Mutating a nanobody against durum wheat heat shock protein 70

The nanobody in this study covers a mostly helical surface of heat shock protein 70 from durum wheat (Triticum turgidum subsp. durum). The patch combines exposed aromatic rings, small side chains that leave room for packing, and charges of both signs. Nothing here was measured: the structures and the effects of mutations all come from computer prediction.

Target sequence: MVQEAEEFAEDRKVRDKVDARNKLEACIYSAQPTANGELGDKMDDGDREKVREAAREAIDWLEANPEADKDDYVEKLKQLEDVCSPAFATAYGNSGGGHDDDAEEDNDQDEL

Starting nanobody: EVQLVESGGGLVQAGGSLRLSCVASGITLGNGMVAWYRQPPGNERDWVATIHGDKPLYADSVKGRFTVSRDNAKNTLYLQMNSLEPEDTATYYCWDWNNLIWGQGTLVTVSS

Co-folded model of the target and the binder:
């Protein structure tokens, strides 16, 4: 019982670390080609460059930190997501209608 | 087990149509941000289309020919591809921004 709980806890720690690293890598592999491709062409130039820089920094960090823990991967991922999310919002605004009152309305405009 | 599984790829003549599916298991696509990317032979993966809620956004190279949609009851993302061109030949991947996971890909080959 106690030994089995300890084995499950160790397995869970390893799985959680691998999952966090895989998520960071997956996000990098979406961000870098996105910024360099056709979605990047719809971003503001400043946002696109921020995404490129964040993705490169994350790659360099991964290579420099092969012994990182789960929390390290989660923190790096949040840094990357914080850059990517506004860039996507800009791309949607350029193609679909971002304007000031979007912040308020919604609107029922997402009704439908 | 969490995964995205694409299907519907195959060989098609130029001018033809295909419908790709991406079925999610272990996670719910919901109204989140999900996307299609493609990787032509010998090239990097590039963005094709995103749907967030009910709002689609398309790469200029596919706009007017491809339609992204989602069926929440089936937990499935779709890509309807019409008027296919040889340049659309690629492995097509689905990507879920919320769960940070890629599918394994489905090959589309468009012949002259």
């Amino acid at each position: 019982m106690v030994q089995e709980a300890e084995e499950f806890a160790e397995d869970r720690k390893v799985r959680d670390k691998v999952d966090a690293r895989n998520k960071l890598e997956a996000c990098i592999y979406s961000a870098q080609p996105t910024a360099n491709g056709e979605l990047g062409d719809k971003m503001d130039d400043g946002d696109r460059e921020k995404v490129r820089e964040a993705a490169r920094e994350a790659i360099d960090w991964l290579e420099a930190n092969p012994e990182a823990d789960k929390d390290d991967y989660v923190e790096k991922l949040k840094q990357l997501e914080d850059v990517c999310s506004p860039a996507f919002a800009t791309a949607y605004g350029n193609s679909g209608g971002g304007h000031d009152d979007d912040a308020e309305e919604d609107n029922d405009q997402d009704e439908l | 087990e969490v995964q995205l599984v694409e299907s519907g790829g195959g060989l098609v003549q130029a001018g033809g149509s295909l419908r790709l599916s991406c079925v999610a298991s272990g996670i719910t696509l919901g109204n989140g941000m999900v996307a299609w990317y493609r990787q032509p032979p010998g090239n990097e993966r590039d963005w094709v289309a995103t749907i967030h809620g009910d709002k689609p956004l398309y790469a200029d190279s596919v706009k007017g020919r491809f339609t992204v949609s989602r069926d929440n009851a089936k937990n499935t993302l779709y890509l309807q591809m019409n008027s296919l061109e040889p340049e659309d030949t690629a492995t097509y991947y689905c990507w879920d921004w919320n769960n940070l996971i890629w599918g394994q890909g489905t090959l589309v080959t468009v012949s002259s």

Residues are numbered sequentially along each chain, not by an antibody scheme. At the start, the binder's CDR2 gathers around target Y92 through T50, H52, K55 and L57. Binder W47 and the stretch from A59 to S61 meet target E38 and K42, while M33 and W97 lie against target F88. Binder W95, L100 and W102 cover the helix running from target K23 to S30. Every mutation below is in the binder, and each round is compared with the working design, the best one so far.

Round 1 tests I51->L + D54->R + A59->M, and the variant ranks lower. Of these CDR2 residues, I51 only grazes target Y92, D54 has no lasting partner, and A59 rests against target E38. Methionine may be too long for the alanine's place, but the variant has no reliable docked structure, and any of the mutations could be responsible.

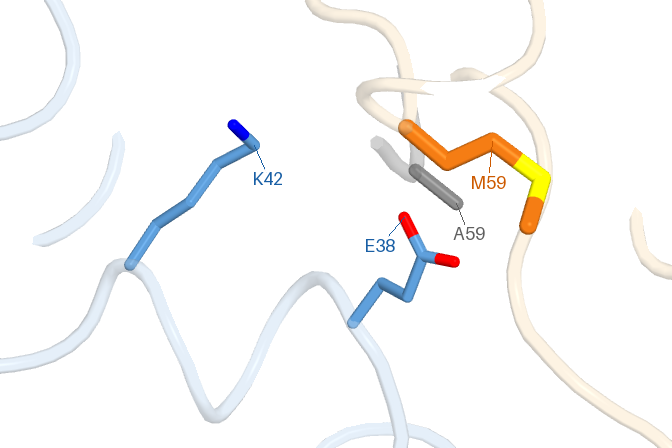
A59->M beside target E38 and K42, with the old side chain in gray, the new one in orange and target residues in blue. Dashes in these pictures mark polar contacts in a single prediction; the text counts only contacts that most of the models share.

In round 2, D54->Y + A59->D is predicted to destabilize the complex severely. Again the binder cannot be placed with confidence. Aspartate at 59 would put a negative charge where alanine touches the acidic target E38, so repulsion is plausible, although the tyrosine may also contribute.

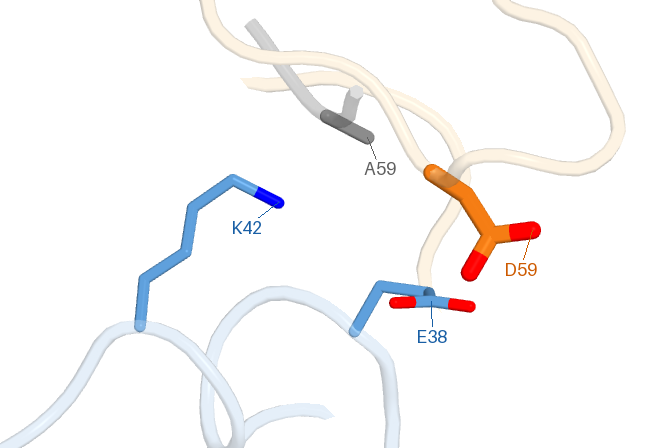
A59->D with target E38 and K42.

Round 3 makes I51->V alone, and predicted binding is essentially unchanged. Valine is one carbon shorter and gives up isoleucine's glancing touch on target Y92, which apparently counts for little. The working design keeps I51.

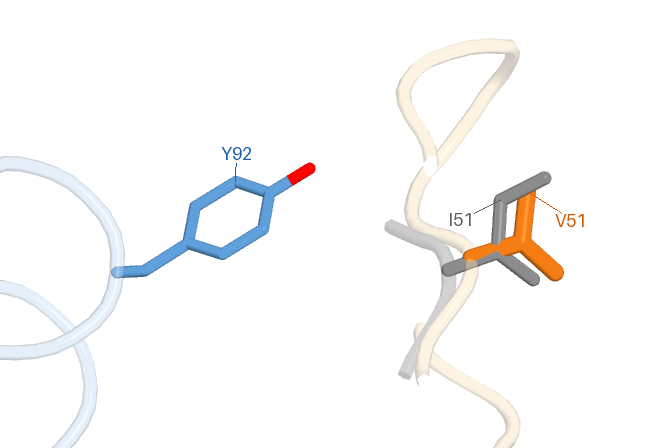
I51->V near target Y92.

With I51->W + K55->R in round 4, predicted affinity is much lower. K55 had lain against target Y92 and hydrogen-bonded to it through the backbone, and the variant yields no dependable arrangement to compare. Arginine preserves the charge, whereas tryptophan adds considerable bulk and might distort CDR2, but their effects are not separated.

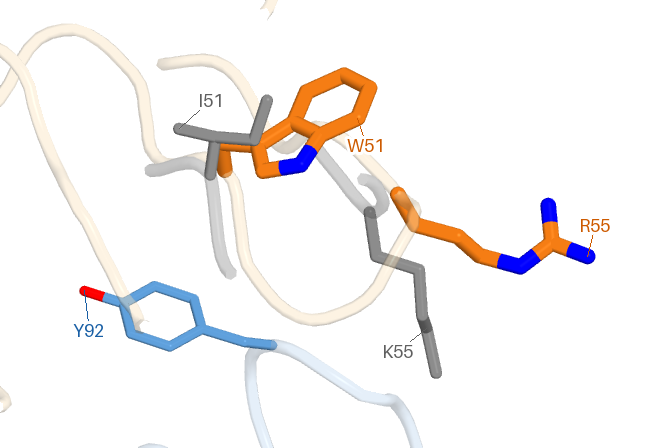
K55->R and I51->W with target Y92.

Round 5 introduces A59->E, which is predicted to diminish binding sharply. This mutation alone is enough to leave the complex without a credible structure. A small, neutral methyl group against target E38 has become a longer, negatively charged side chain. Together with the methionine and aspartate variants, this suggests that the site has little room and is a poor place for an acid.

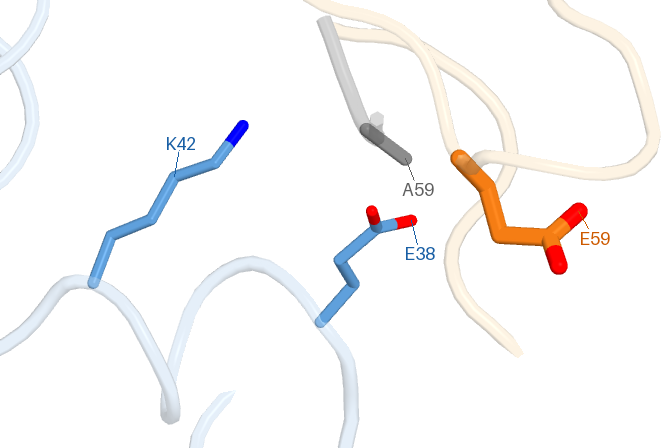
A59->E beside target E38 and K42.

Round 6 pairs P56->Y + W97->S and ranks far lower. In CDR3, W97 had spanned target S30 and F88, a surface that serine is too small to cover. P56 only brushed target Y92, though proline may help shape CDR2. No clear binding mode emerges, so the lost aromatic packing is a likely cause but an unproven one.

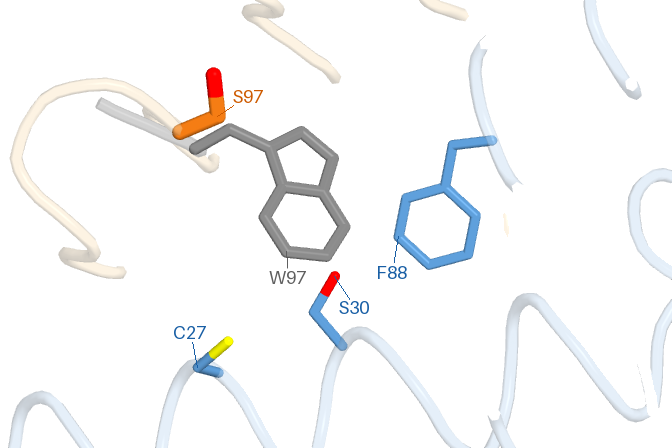
W97->S with target C27, S30 and F88.

For round 7, D54->H + L57->I + Y58->N leaves predicted binding about the same. The binder shifts, and I57 touches target Y92 and S95 where leucine touched K42 and Y92. Neither H54 nor N58 has a steady partner. Binder M33 and T50 gain contacts with target Y92, while H52 loses its hold on that ring and W47 leaves target K42. The exchanges seem to cancel, and the mutations are not kept.

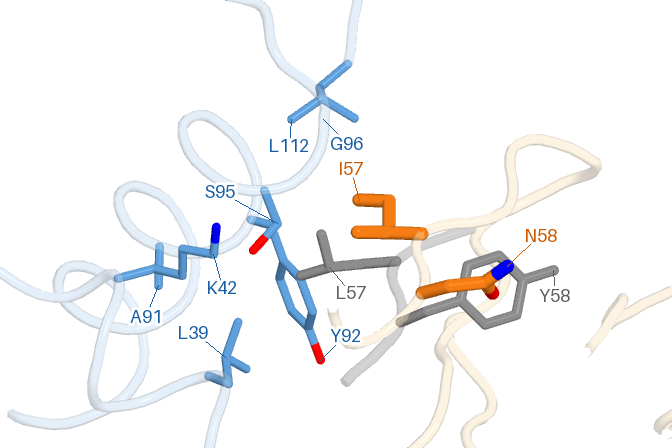
L57->I and Y58->N among target L39, K42, A91, Y92, S95, G96 and L112.

Round 8 brings L57->M + N99->R, and predicted binding is greatly reduced. L57 had sat against target K42 and Y92, with N99 at the fringe of target K23. Arginine could repel that lysine, and flexible methionine could fit less well than leucine. Without a trustworthy model of the variant, both remain guesses.

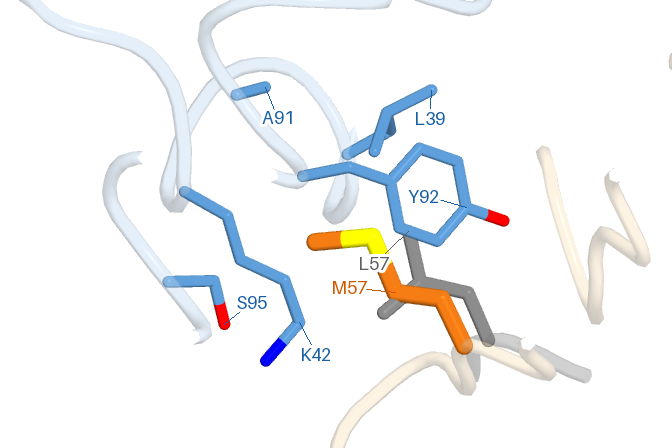
L57->M among target L39, K42, A91, Y92 and S95.

In round 9, M33->W + D54->G + L100->H is predicted to boost binding. In CDR1, methionine reached only target F88, whereas the broad tryptophan ring covers F88, A89 and Y92. In CDR3, histidine retains leucine's packing on target K23 and L77 and also reaches E81, with which it forms a hydrogen bond. G54 stays out of contact. The gain could come from aromatic packing, the polar bond or both, and all three mutations enter the working design.

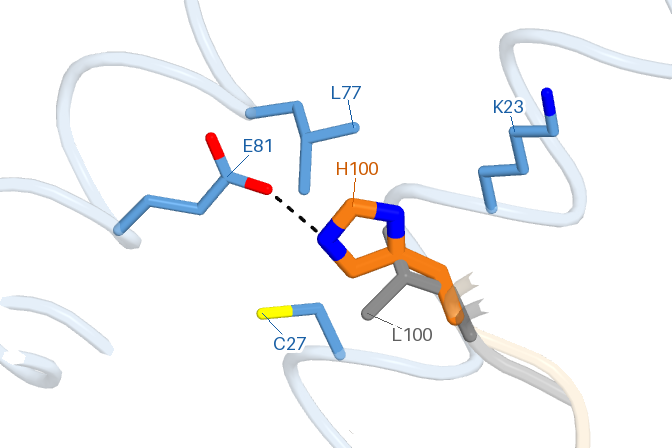
L100->H with target K23, C27, L77 and E81.

Round 10 tries G54->Y + K55->H, which ranks below the new working design. H55 keeps the backbone hydrogen bond to target Y92 and adds packing against it, while Y54 finds no regular partner. The contacts do not explain the decline.

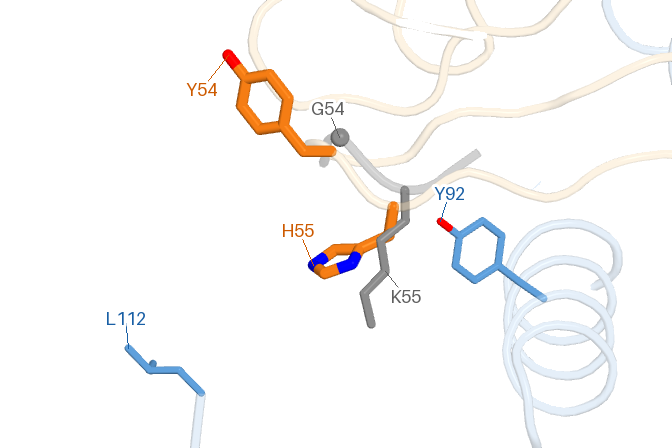
K55->H and G54->Y with target Y92 and L112.

W33->Y + K55->L, in round 11, gives lower predicted affinity. Tyrosine still lies on target F88 and Y92, but exchanges packing on A89 for a hydrogen bond to its backbone. L55 keeps the backbone bond to target Y92 and leans on the ring. The smaller aromatic surface at 33 may be the cost, though this round and the previous one also share the loss of K55.

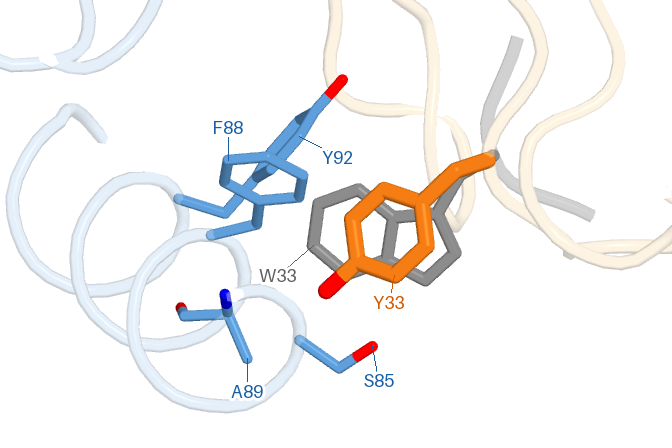
W33->Y with target S85, F88, A89 and Y92.

Round 12 tests G54->E, with no appreciable change in predicted binding. Neither residue makes a sustained contact with the target, so an acid can probably sit here in solvent, unlike at position 59. G54 stays.

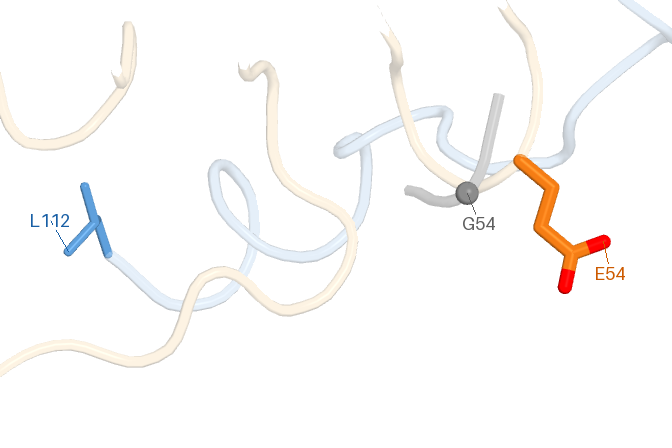
G54->E with target L112.

In round 13, G54->Y + P56->D is predicted to destabilize the complex. Neither position engages the target consistently, before or after. An effect on the shape of CDR2 is possible, but the contacts offer no answer. Tyrosine at 54 has appeared only in lower-ranking variants, always alongside another mutation.

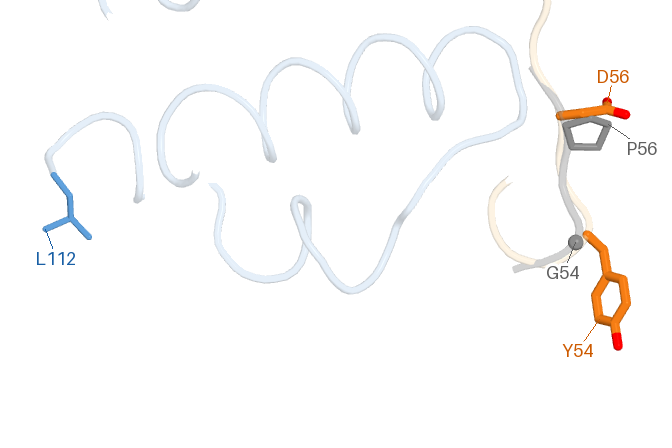
G54->Y and P56->D with target L112.

Round 14 makes the reversion H100->L, and predicted binding is reduced. Leucine holds on to target L77 but loses K23 and E81, including the hydrogen bond. The binder also shifts, and its W95 comes away from target C27. This isolates one part of round 9: histidine is favored over leucine here, probably because it can both pack and offer a polar group to the glutamate.

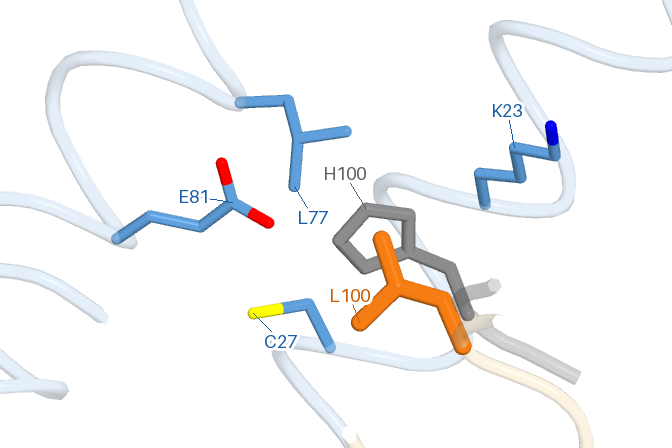
H100->L with target K23, C27, L77 and E81.

Round 15 combines V34->L + L57->A and ranks higher. Position 34 in CDR1 has no steady target contact with either residue. Alanine at 57 keeps target Y92 but gives up K42 and S95. Elsewhere, binder W33 gains packing on target S85 and a hydrogen bond to Y92, and binder D46 meets target G37, while W47 loses target E38 and K42. A smaller residue at 57 may let the binder settle differently, or L34 may act from within the fold. Both are carried forward.

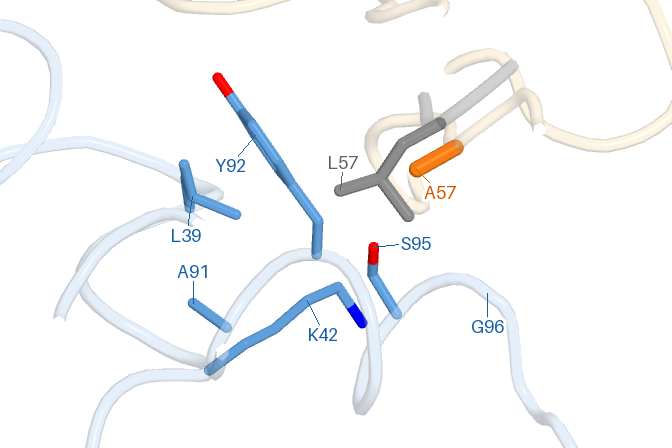
L57->A among target L39, K42, A91, Y92, S95 and G96.

In round 16, T50->N is predicted to stabilize the complex. Threonine both packed against target Y92 and hydrogen-bonded to it, whereas asparagine only packs. Binder W33 also loses its bond to Y92. Meanwhile, binder W47 regains target E38 and K42, and W97 exchanges target S30 for E81. The benefit may lie in this broader repacking, a reminder that a design can rank higher while giving up hydrogen bonds. N50 joins the working design.

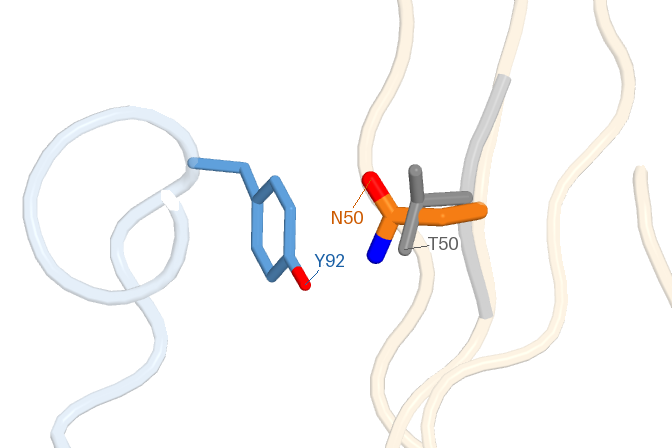
T50->N beside target Y92.

Round 17 makes Y58->W, and the variant ranks about level. Tyrosine barely reached target K42, while tryptophan lies against target G97. Touching a glycine in this flexible-looking stretch seems to add little, and Y58 is retained.

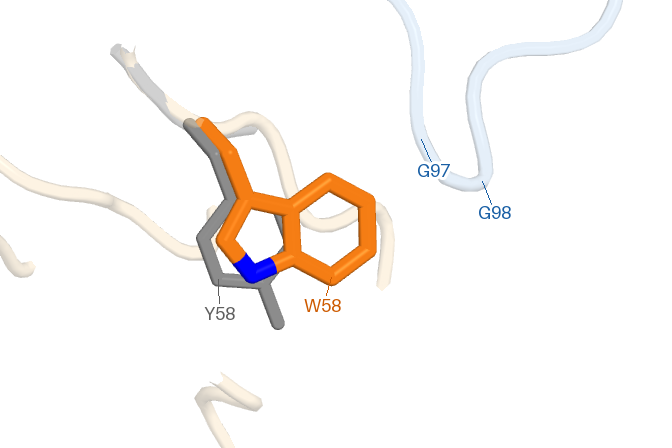
Y58->W with target G97 and G98.

With W33->D in round 18, predicted affinity falls steeply, and the prediction no longer settles on a convincing complex. Tryptophan had covered target F88 and Y92. A short, charged aspartate cannot replace that surface and would be costly to bury against the rings. Methionine, tyrosine and tryptophan all pack here, which suggests a need for a sizeable, largely nonpolar side chain.

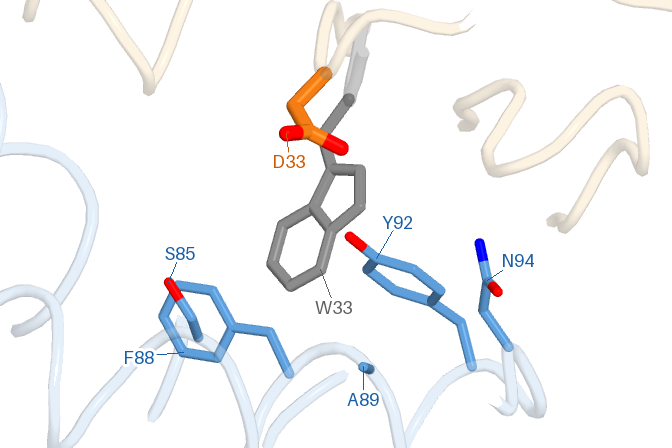
W33->D, laid onto the earlier design's pose, with target S85, F88, A89, Y92 and N94.

Round 19 tests N98->Q + H100->K, and predicted binding is improved. Lysine keeps histidine's packing on target K23, L77 and E81, adds C27, and replaces the hydrogen bond to E81 with a salt bridge. Its long hydrocarbon stem and charged tip appear well suited to a nonpolar patch bordered by an acid. Position 98 has no stable contact either way, and binder W97 loses a hydrogen bond to target S85. The contacts point to lysine, although it is not tested alone. Both mutations are kept.

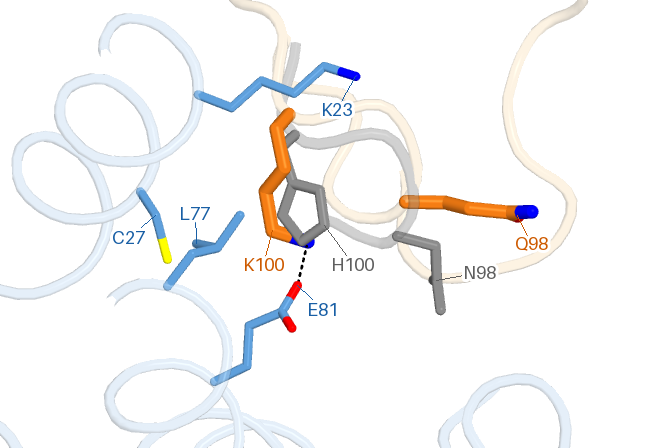
H100->K and N98->Q with target K23, C27, L77 and E81.

This design is the best overall, ranking far above the start with a confidently predicted interface. It carries M33->W + V34->L + T50->N + D54->G + L57->A + N98->Q + L100->K.

Final nanobody: EVQLVESGGGLVQAGGSLRLSCVASGITLGNGWLAWYRQPPGNERDWVANIHGGKPAYADSVKGRFTVSRDNAKNTLYLQMNSLEPEDTATYYCWDWQNKIWGQGTLVTVSS

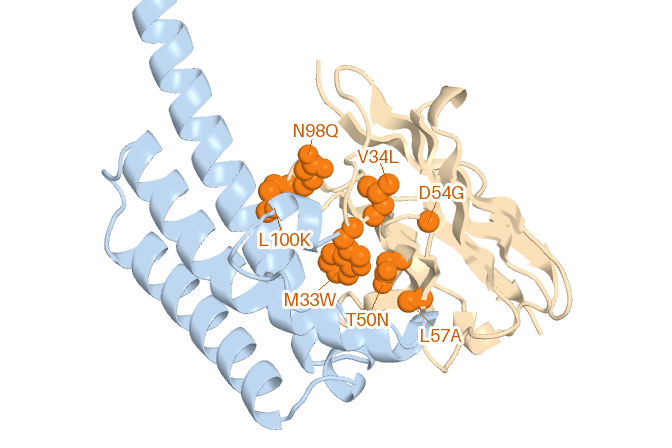
The whole final complex, with the target in pale blue, the binder in pale orange and side chains that differ from the start as orange spheres.

Against this target, the predictions favor a large aromatic residue at binder position 33, with tryptophan covering target L39, F88 and Y92. Position 100 does best with a side chain that packs near target L77 and offers a hydrogen-bond donor or positive charge to E81. Around target Y92, the favored combination is N50, H52 and a small A57. Binder W95, W97 and W102 supply broad packing against the target's helices, and D60 and S61 provide polar links to target K42 and E38, although of these only W97 was mutated.

The predictions also favor keeping position 59 small and neutral beside target E38. They argue against an acid at 33 or 59, against leucine at 100 and, less conclusively, against shrinking W97, replacing K55 or P56, or placing bulky aromatics at 51 or 54. Modest changes at the margins, such as valine at 51 or tryptophan at 58, make little predicted difference.